# Reading a nanobody interface with acetolactate synthase

The target is a protein from Rhodobacterales annotated as acetolactate synthase.

Target sequence: MSRGIRHTAALGGILCWIGAATAAGQEEALAAVPSGLTLALMDKRIEAQPDGSDWARFRFVAPALAEGVGYDVVEGDFAHLCHEVALPDLQDRGRAVAQVVISLSSKELGFGEIQPEIIQFFEAFRIENDRCIWEAF

Starting nanobody: EVQLVESGGGVVQPGGSLRLSCAASGFTFRHYIMYWYRQAAGIERELIATINPVFEGYYVDSVKGRFTISRDNSENTMYLQMNSLRAEDTGLYYCARRDSKNPKEMYWGQGTLVTVSS

In silico complex, binder last:
């Protein structure tokens, strides 16, 4: 398993390229989304909230949204991404969060940018006992 | 059928306040980013604010600090609180949603008129 001071290579027998294994596992999880669409992780971040809890945001690009793919086609992808991408990533980082927000956008965009021509869908999940609970707001 | 109905417009003096509402029906409101646009006479509609499903509002510079966008997903309603109104805020205010099946198009309400008299 890995350890943390050096990265990569102190003695080649212990190559713990966590990055490569993580990338392969994430790529496999992305390929398995229920919609079958091509997705790529655009970014992820954890934000502290005033109540002391943390929220995690995982933002993905799904180019097919620009071609008229509706929310119904991607509805199941949100729970899949929360369970198979977000939770494993947070566990690997040792982070506990109260909520995970998943977004799908038709193109890359900077956080906080206003581009109304870019299609975006969002879903939020409350995290309890290592489960994504879909919140109906 | 997607329907968006704005209300709350009126006549107000400079420095005054108004609160606009947008009632939405015909779609699952909580899943969509919603937008406020405005249109002054003789010019194109301009985006002024947007709010995503997790209640984060974003604004163009001309209204930042004066306008606050919000939403109530249980009531399928979006709001725009407009404070410190100026004459240049006069116009027809629209709520909008992107048509995800025809991405070059928006669904628009009919608009509500705001007049800031000087």
């Amino acid at each position: 398993m890995s350890r943390g001071i050096r990265h990569t290579a102190a003695l080649g027998g212990i190559l713990c390229w966590i990055g490569a294994a993580t990338a392969a596992g994430q790529e496999e999880a992305l390929a398995a989304v229920p919609s079958g669409l091509t997705l790529a992780l655009m970014d992820k971040r954890i934000e502290a909230q005033p109540d002391g809890s943390d929220w995690a945001r995982f933002r993905f690009v799904a180019p097919a949204l620009a071609e008229g793919v509706g929310y119904d086609v991607v509805e199941g992808d949100f729970a899949h991404l929360c369970h198979e991408v977000a939770l494993p990533d947070l566990q690997d980082r040792g982070r506990a969060v109260a909520q995970v927000v998943i977004s799908l956008s038709s193109k890359e965009l900077g956080f906080g940018e206003i581009q109304p021509e870019i299609i975006q869908f969002f879903e939020a999940f409350r995290i309890e006992n290592d489960r994504c609970i879909w919140e109906a707001f | 059928e997607v329907q968006l109905v704005e209300s709350g417009g009126g006549v107000v003096q400079p420095g005054g306040s108004l609160r606009l509402s947008c009632a939405a029906s015909g779609f699952t409101f909580r899943h969509y980013i919603m937008y406020w646009y405005r249109q002054a006479a003789g010019i194109e509609r301009e985006l002024i604010a947007t709010i995503n499903p997790v209640f984060e509002g974003y604004y163009v510079d001309s209204v930042k600090g004066r306008f606050t966008i919000s939403r109530d997903n249980s009531e399928n309603t979006m709001y725009l609180q407009m404070n410190s109104l100026r004459a240049e805020d006069t116009g027809l205010y629209y709520c909008a949603r992107r048509d995800s099946k025809n991405p070059k198009e928006m669904y628009w309400g009919q608009g509500t008129l705001v007049t800031v008299s000087s």

The site centres on a target strand carrying Gln120, Phe121, Phe122 and Glu123, and on the preceding loop with its nonpolar Ile114, Pro116 and Ile119. Target Arg57, Tyr71 and the chain's C-terminus lie around this patch. Numbering is sequential along each chain and follows no antibody scheme. Residues belong to the binder unless marked as the target's.

All structures and outcomes here were computed, and none was confirmed by experiment. Each round was compared with the reference, meaning the best design up to that point.

## 1. Glu56Asp

Glu56Asp, in CDR2, made predicted binding much stronger. Glu56 had formed a salt bridge with target Arg57 but also lay near the like charge of target Glu47. Aspartate, one methylene shorter, kept the bridge without that close approach, which probably relieved repulsion. Elsewhere, Val54 gained contact with target Phe122, and framework Asn73 formed a hydrogen bond to the backbone of target Phe137. This variant became the reference.

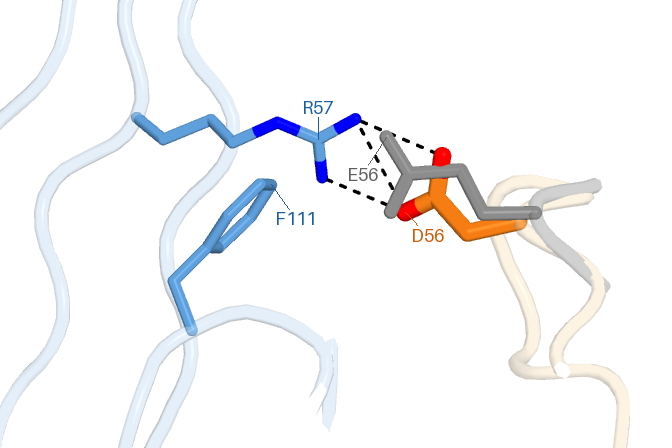
Glu56Asp is shown with the old side chain in gray, the new one in orange, and target Arg57 and Phe111 in blue. Only one of the repeated predictions is pictured each time, with dashes for its possible hydrogen bonds; the text counts only contacts that most of the models share.

## 2. Ser100Lys

With Ser100Lys in CDR3, predicted affinity was lower. In the reference, serine rested against target Ile119. Lysine instead reached target Tyr71 and Phe121, with a backbone hydrogen bond to the former, and made a salt bridge with target Glu123. The binder shifted, gaining contacts near the target's C-terminus, while His31, Tyr32 and Phe55 lost their aromatic partners. The new interactions apparently did not repay the disturbed packing.

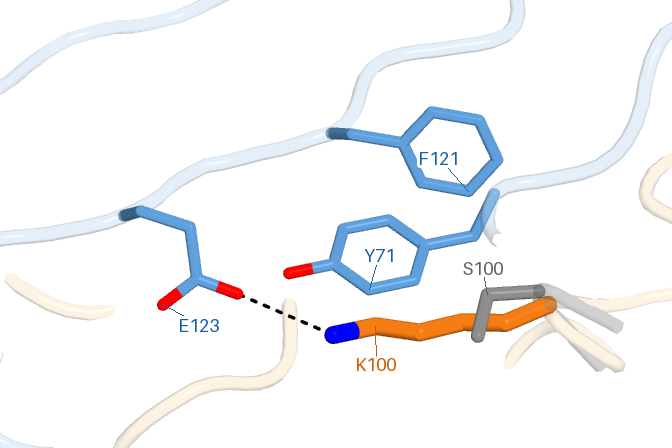
Ser100Lys is shown with target Tyr71, Phe121 and Glu123, the old binder laid onto the new pose.

## 3. Arg30Gln

The CDR1 variant Arg30Gln was expected to be a much weaker binder. Arg30 had paired with target Glu123 and touched target Ala136. Neutral glutamine cannot form that salt bridge, a plausible cause of the loss, although the variant could not be placed reliably enough to read its contacts.

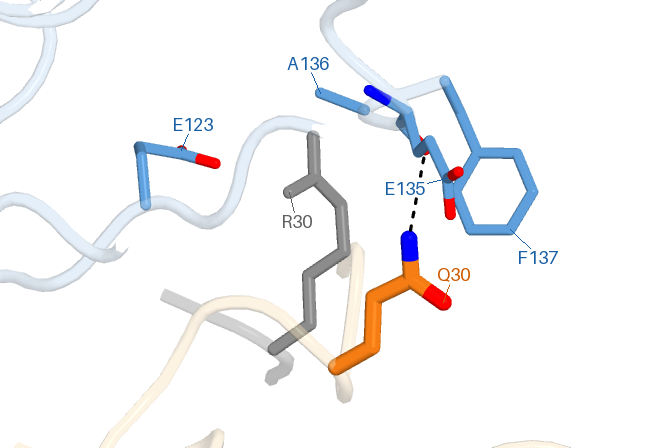
Arg30Gln is shown with target Glu123, Glu135, Ala136 and Phe137.

## 4. Ile33Gln

The modelled interface deteriorated with Ile33Gln in CDR1. Isoleucine had lain against target Gln120 and Phe122. Glutamine made a hydrogen bond to the former but left the latter, and Asn73 lost its bond to target Phe137. Nonpolar contact with the aromatic ring seems to have been worth more than the added polar interaction.

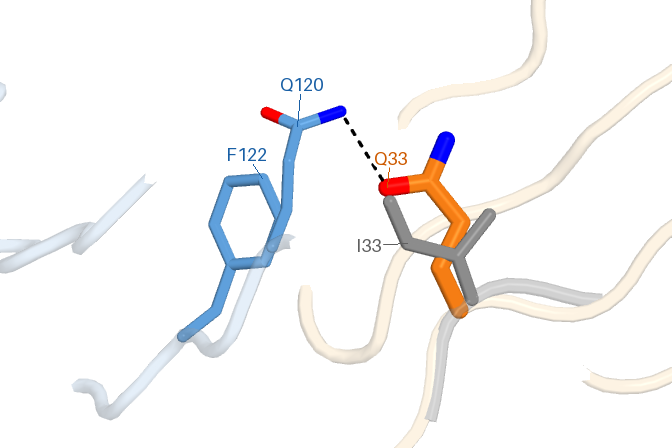
Ile33Gln is shown with target Gln120 and Phe122.

## 5. Asn52Asp/Pro53Leu/Phe55Tyr

Asn52Asp/Pro53Leu/Phe55Tyr, all in CDR2, left the nanobody far less likely to bind, by the model. Asn52 and Pro53 had both met target Phe122, and Phe55 had met target Phe137. The variant had no dependable binding geometry. New charge or bulk beside those rings could be responsible, but the substitutions were not separated.

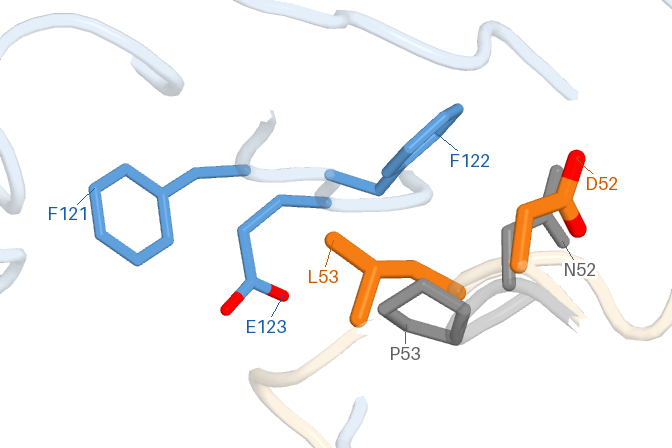
Pro53Leu and Asn52Asp are shown with target Phe121, Phe122 and Glu123, the variant laid onto the earlier pose.

## 6. Ser100Gly

Ser100Gly gave much weaker predicted binding. Glycine made a backbone hydrogen bond with target Tyr71 but gave up serine's contact with target Ile119. Tyr32, Tyr35 and Val54 also parted from target Phe121, Pro116 and Phe122, respectively. Removing the side chain may have loosened CDR3. As with lysine, a new backbone bond came alongside lost packing elsewhere.

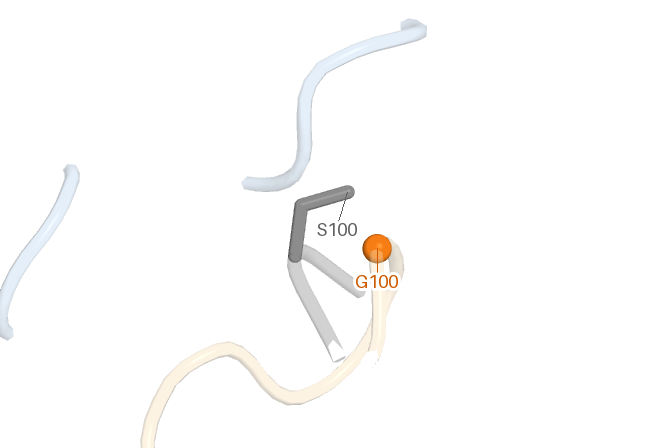
Ser100Gly is shown with the old binder laid onto the new pose and no target residue close enough to draw.

## 7. Asp99Asn

Predicted affinity was higher with Asp99Asn in CDR3. Neither residue made a steady contact with the target, so the contacts do not explain the gain. The substitution removes a negative charge while preserving size, which might affect the loop's conformation or longer-range electrostatics. It joined Glu56Asp in the reference.

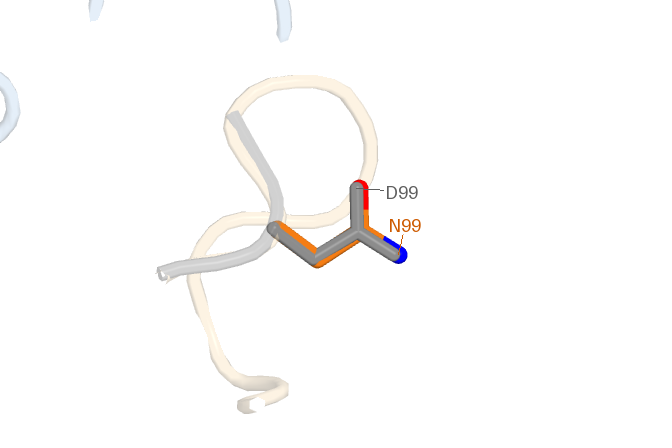
Asp99Asn is shown with no target residue close enough to draw.

## 8. His31Leu/Tyr32Trp/Tyr58Gln

Combining His31Leu/Tyr32Trp/Tyr58Gln made predicted binding much weaker. In CDR1, His31 and Tyr32 had contacted target Tyr71 and Phe121, respectively, while Tyr58 in CDR2 had covered target Gly112 and Ile114. The variant's placement was uncertain. Removing or enlarging these rings may have spoiled the fit, but this round alone could not assign the blame.

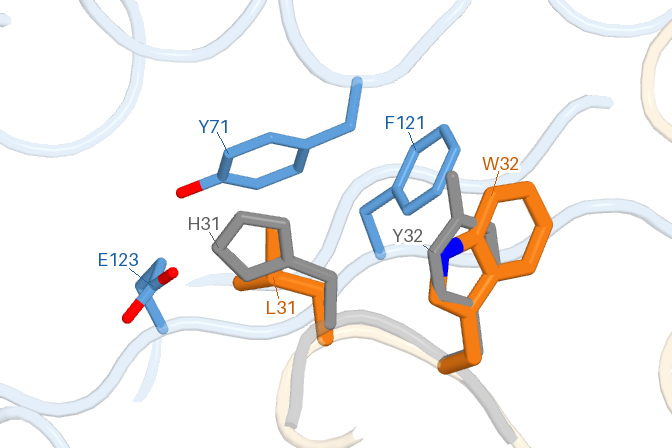
His31Leu and Tyr32Trp are shown with target Tyr71, Phe121 and Glu123, the variant laid onto the earlier pose.

## 9. Arg98Val

Arg98Val, in CDR3, left predicted affinity about the same. Arginine had donated a hydrogen bond to the backbone of target Pro116 and touched target Ile119. Valine made nonpolar contact with both, while Leu47 lost touch with target Pro116 and Pro103 with target Gly68. The hydrogen bond appeared dispensable, and the reference stayed as it was.

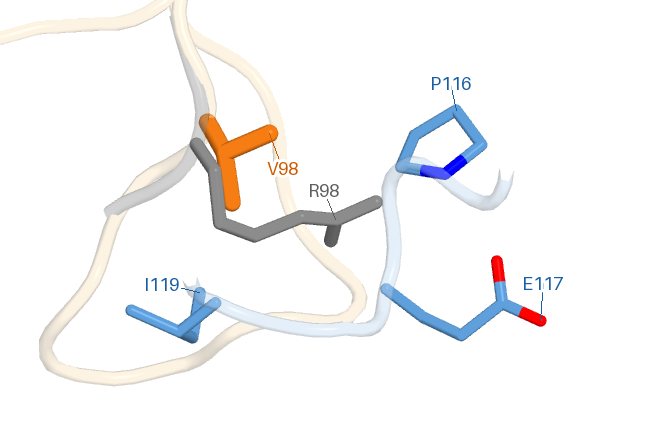
Arg98Val is shown with target Pro116, Glu117 and Ile119.

## 10. Arg30Glu

With Arg30Glu, the modelled interface deteriorated sharply. The salt bridge to target Glu123 disappeared, and glutamate lay against target Phe137 instead. Val54 gained target Trp55 but lost target Phe122, while Tyr35 and Phe55 lost their contacts too. Together with round 3, this suggests that position 30 benefits from a positive charge near target Glu123.

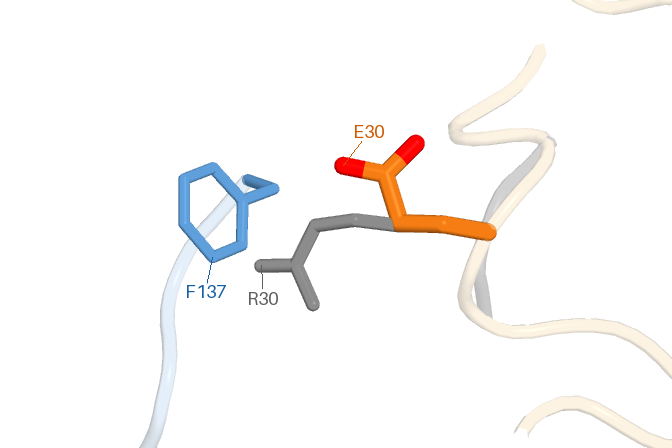
Arg30Glu is shown with target Phe137, the old binder laid onto the new pose.

## 11. Tyr35Trp/Thr50Ile/Val54Gln

The Tyr35Trp/Thr50Ile/Val54Gln variant, spanning CDR1 and CDR2, was far less likely to bind, by the model. Tyr35 had met target Pro116, Thr50 had met target Ile114, and Val54 had nestled among target Val101, Phe122 and Phe137. No trustworthy pose emerged. A polar amide would probably suit that hydrophobic cluster poorly, though either of the other enlargements could also have contributed.

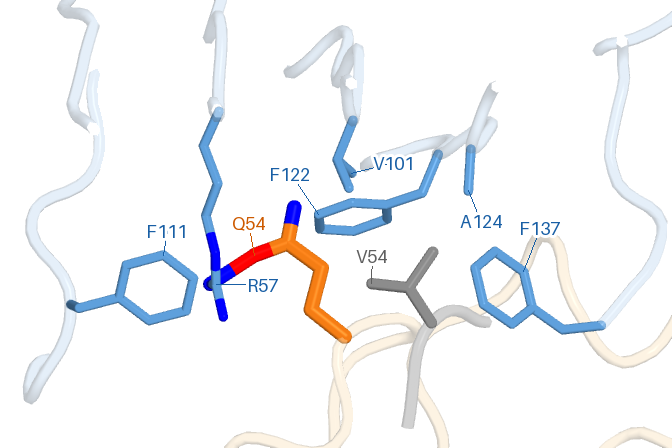
Val54Gln is shown with target Arg57, Val101, Phe111, Phe122, Ala124 and Phe137.

## 12. Ile33Gln

Ile33Gln, now made on the reference containing Asn99, gave much lower predicted affinity. Glutamine again traded packing against target Gln120 and Phe122 for a hydrogen bond to the former. This time Ser100 also lost contact with target Ile119. The direction matched round 4, supporting a nonpolar preference here, while the larger penalty suggests that the surrounding sequence can matter.

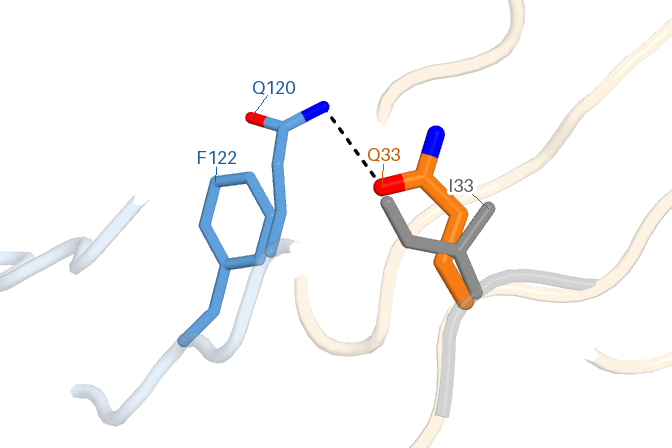
Ile33Gln is shown beside target Gln120 and Phe122.

## 13. Tyr58Gln

On its own, Tyr58Gln was expected to give a weaker binder. Both side chains touched target Gly112 and Ile114, so a change of partners cannot explain the result. A flat ring may simply cover this loop better than a flexible amide. The loss was smaller than in round 8, suggesting that one or both CDR1 substitutions had added to that penalty.

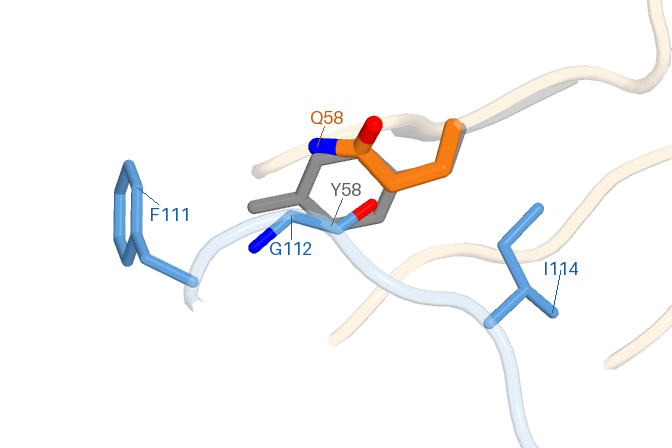
Tyr58Gln is shown with target Phe111, Gly112 and Ile114.

## 14. Met106Phe

Met106Phe, in CDR3, made predicted binding much weaker. Methionine had no persistent target contact, and the variant could not be positioned with confidence, so the contacts offer no explanation. A rigid ring might have disturbed the way CDR3 folds against the rest of the nanobody.

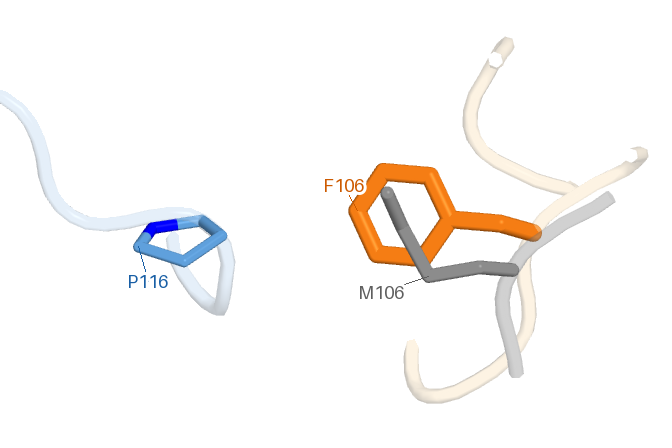
Met106Phe is shown with target Pro116.

## 15. Tyr35Leu

Predicted affinity was far lower with Tyr35Leu in CDR1. Leucine still touched target Pro116, but Thr50 lost target Ile114, while Arg98 gained contact with target Glu117. Aromatic rings often stack favorably against proline, and leucine may have been unable to reproduce that fit.

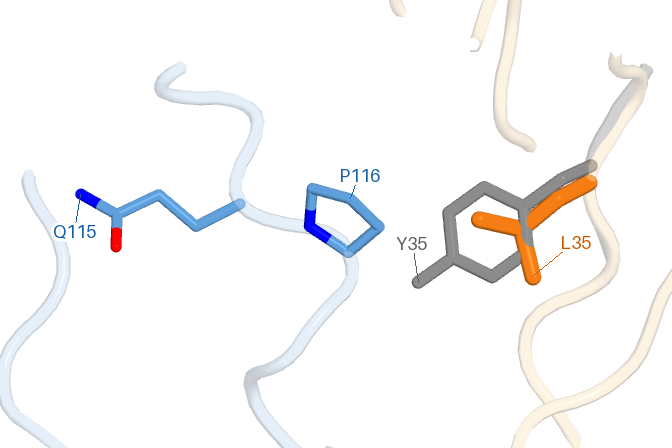
Tyr35Leu is shown with target Gln115 and Pro116.

## 16. Arg98Gln

After Arg98Gln, predicted binding was essentially unchanged. Glutamine kept the contact with target Ile119 but not the hydrogen bond to target Pro116, and Ser100 lost its own contact with target Ile119. As in round 9, neither arginine's charge nor its hydrogen bond seemed necessary. The reference retained Arg98.

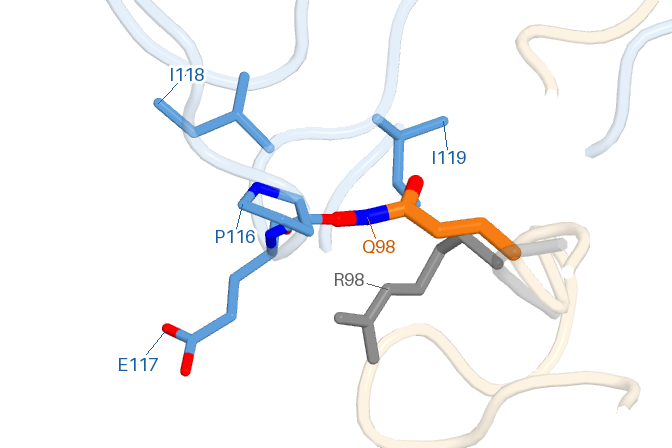
Arg98Gln is shown with target Pro116, Glu117, Ile118 and Ile119.

## 17. Asn52Ser

Asn52Ser, in CDR2, made the nanobody much less likely to bind, by the model. Asparagine had rested against target Phe122, and with serine no reliable arrangement was found. The shorter side chain may have failed to fill that space or to support the loop. Unlike round 5, this isolated position 52 as sensitive.

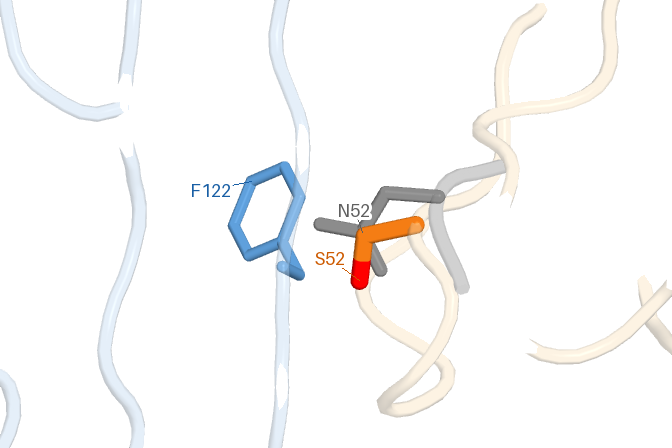
Asn52Ser is shown with target Phe122.

## 18. Ile33Met/Pro53Ser/Ser100Thr

With Ile33Met/Pro53Ser/Ser100Thr, one substitution in each CDR, the modelled interface improved. Methionine preserved isoleucine's contacts with target Gln120 and Phe122. Ser53 replaced proline's packing against target Phe122 with a hydrogen bond to its backbone. Thr100 kept target Ile119 and added target Phe121, while Val54 gained contact with target Glu123. Each change is chemically plausible, but none can be credited alone. All were carried into the reference.

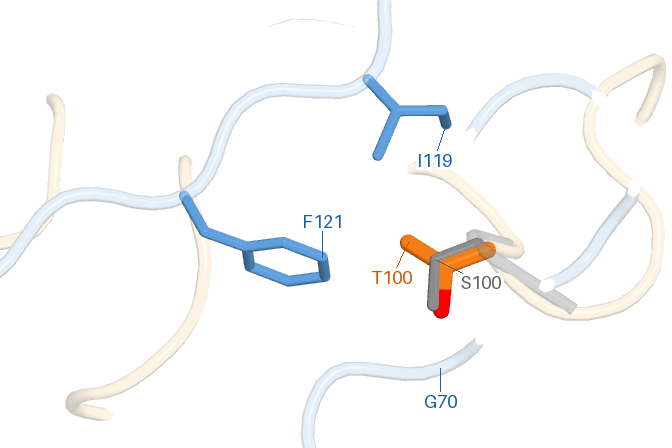
Ser100Thr is shown with target Gly70, Ile119 and Phe121.

## What this target wants from a binder

The best design overall was Ile33Met/Pro53Ser/Glu56Asp/Asp99Asn/Ser100Thr. Its interface was modelled with confidence, and its predicted binding was much stronger than that of the starting nanobody.

Final sequence: EVQLVESGGGVVQPGGSLRLSCAASGFTFRHYMMYWYRQAAGIERELIATINSVFDGYYVDSVKGRFTISRDNSENTMYLQMNSLRAEDTGLYYCARRNTKNPKEMYWGQGTLVTVSS

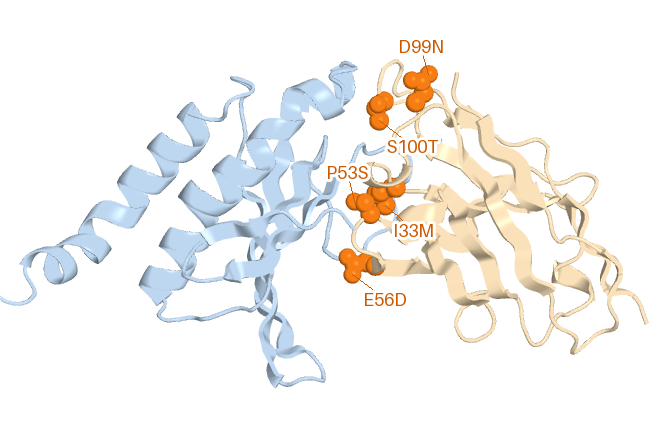
The final complex is shown with the target in pale blue, the binder in pale orange, and side chains that differ from the start as orange spheres.

The predictions favor close packing along the target's aromatic strand and the loop before it. Around target Phe122, they favor a nonpolar isoleucine or methionine at binder position 33 and asparagine at 52. Against the loop, they favor tyrosines at 35 and 58. His31, Tyr32 and Val54 also carry contacts, though they were changed only in combinations. Position 100 appears to suit a small side chain, serine or threonine.

Among charged and polar choices, the predictions favor aspartate at 56 opposite target Arg57 and neutral asparagine at 99. They also favor arginine at 30, although its salt bridge was not among the final design's contacts. Position 98 is more permissive, accepting arginine, valine or glutamine.

The predictions disfavor glutamine at 33 or 58, glutamine or glutamate at 30, leucine at 35, serine at 52, glycine or lysine at 100, and phenylalanine at 106. More generally, they favor keeping the packing against target Phe121 and Phe122 intact across the interface, even when disrupting it would offer a new hydrogen bond or salt bridge.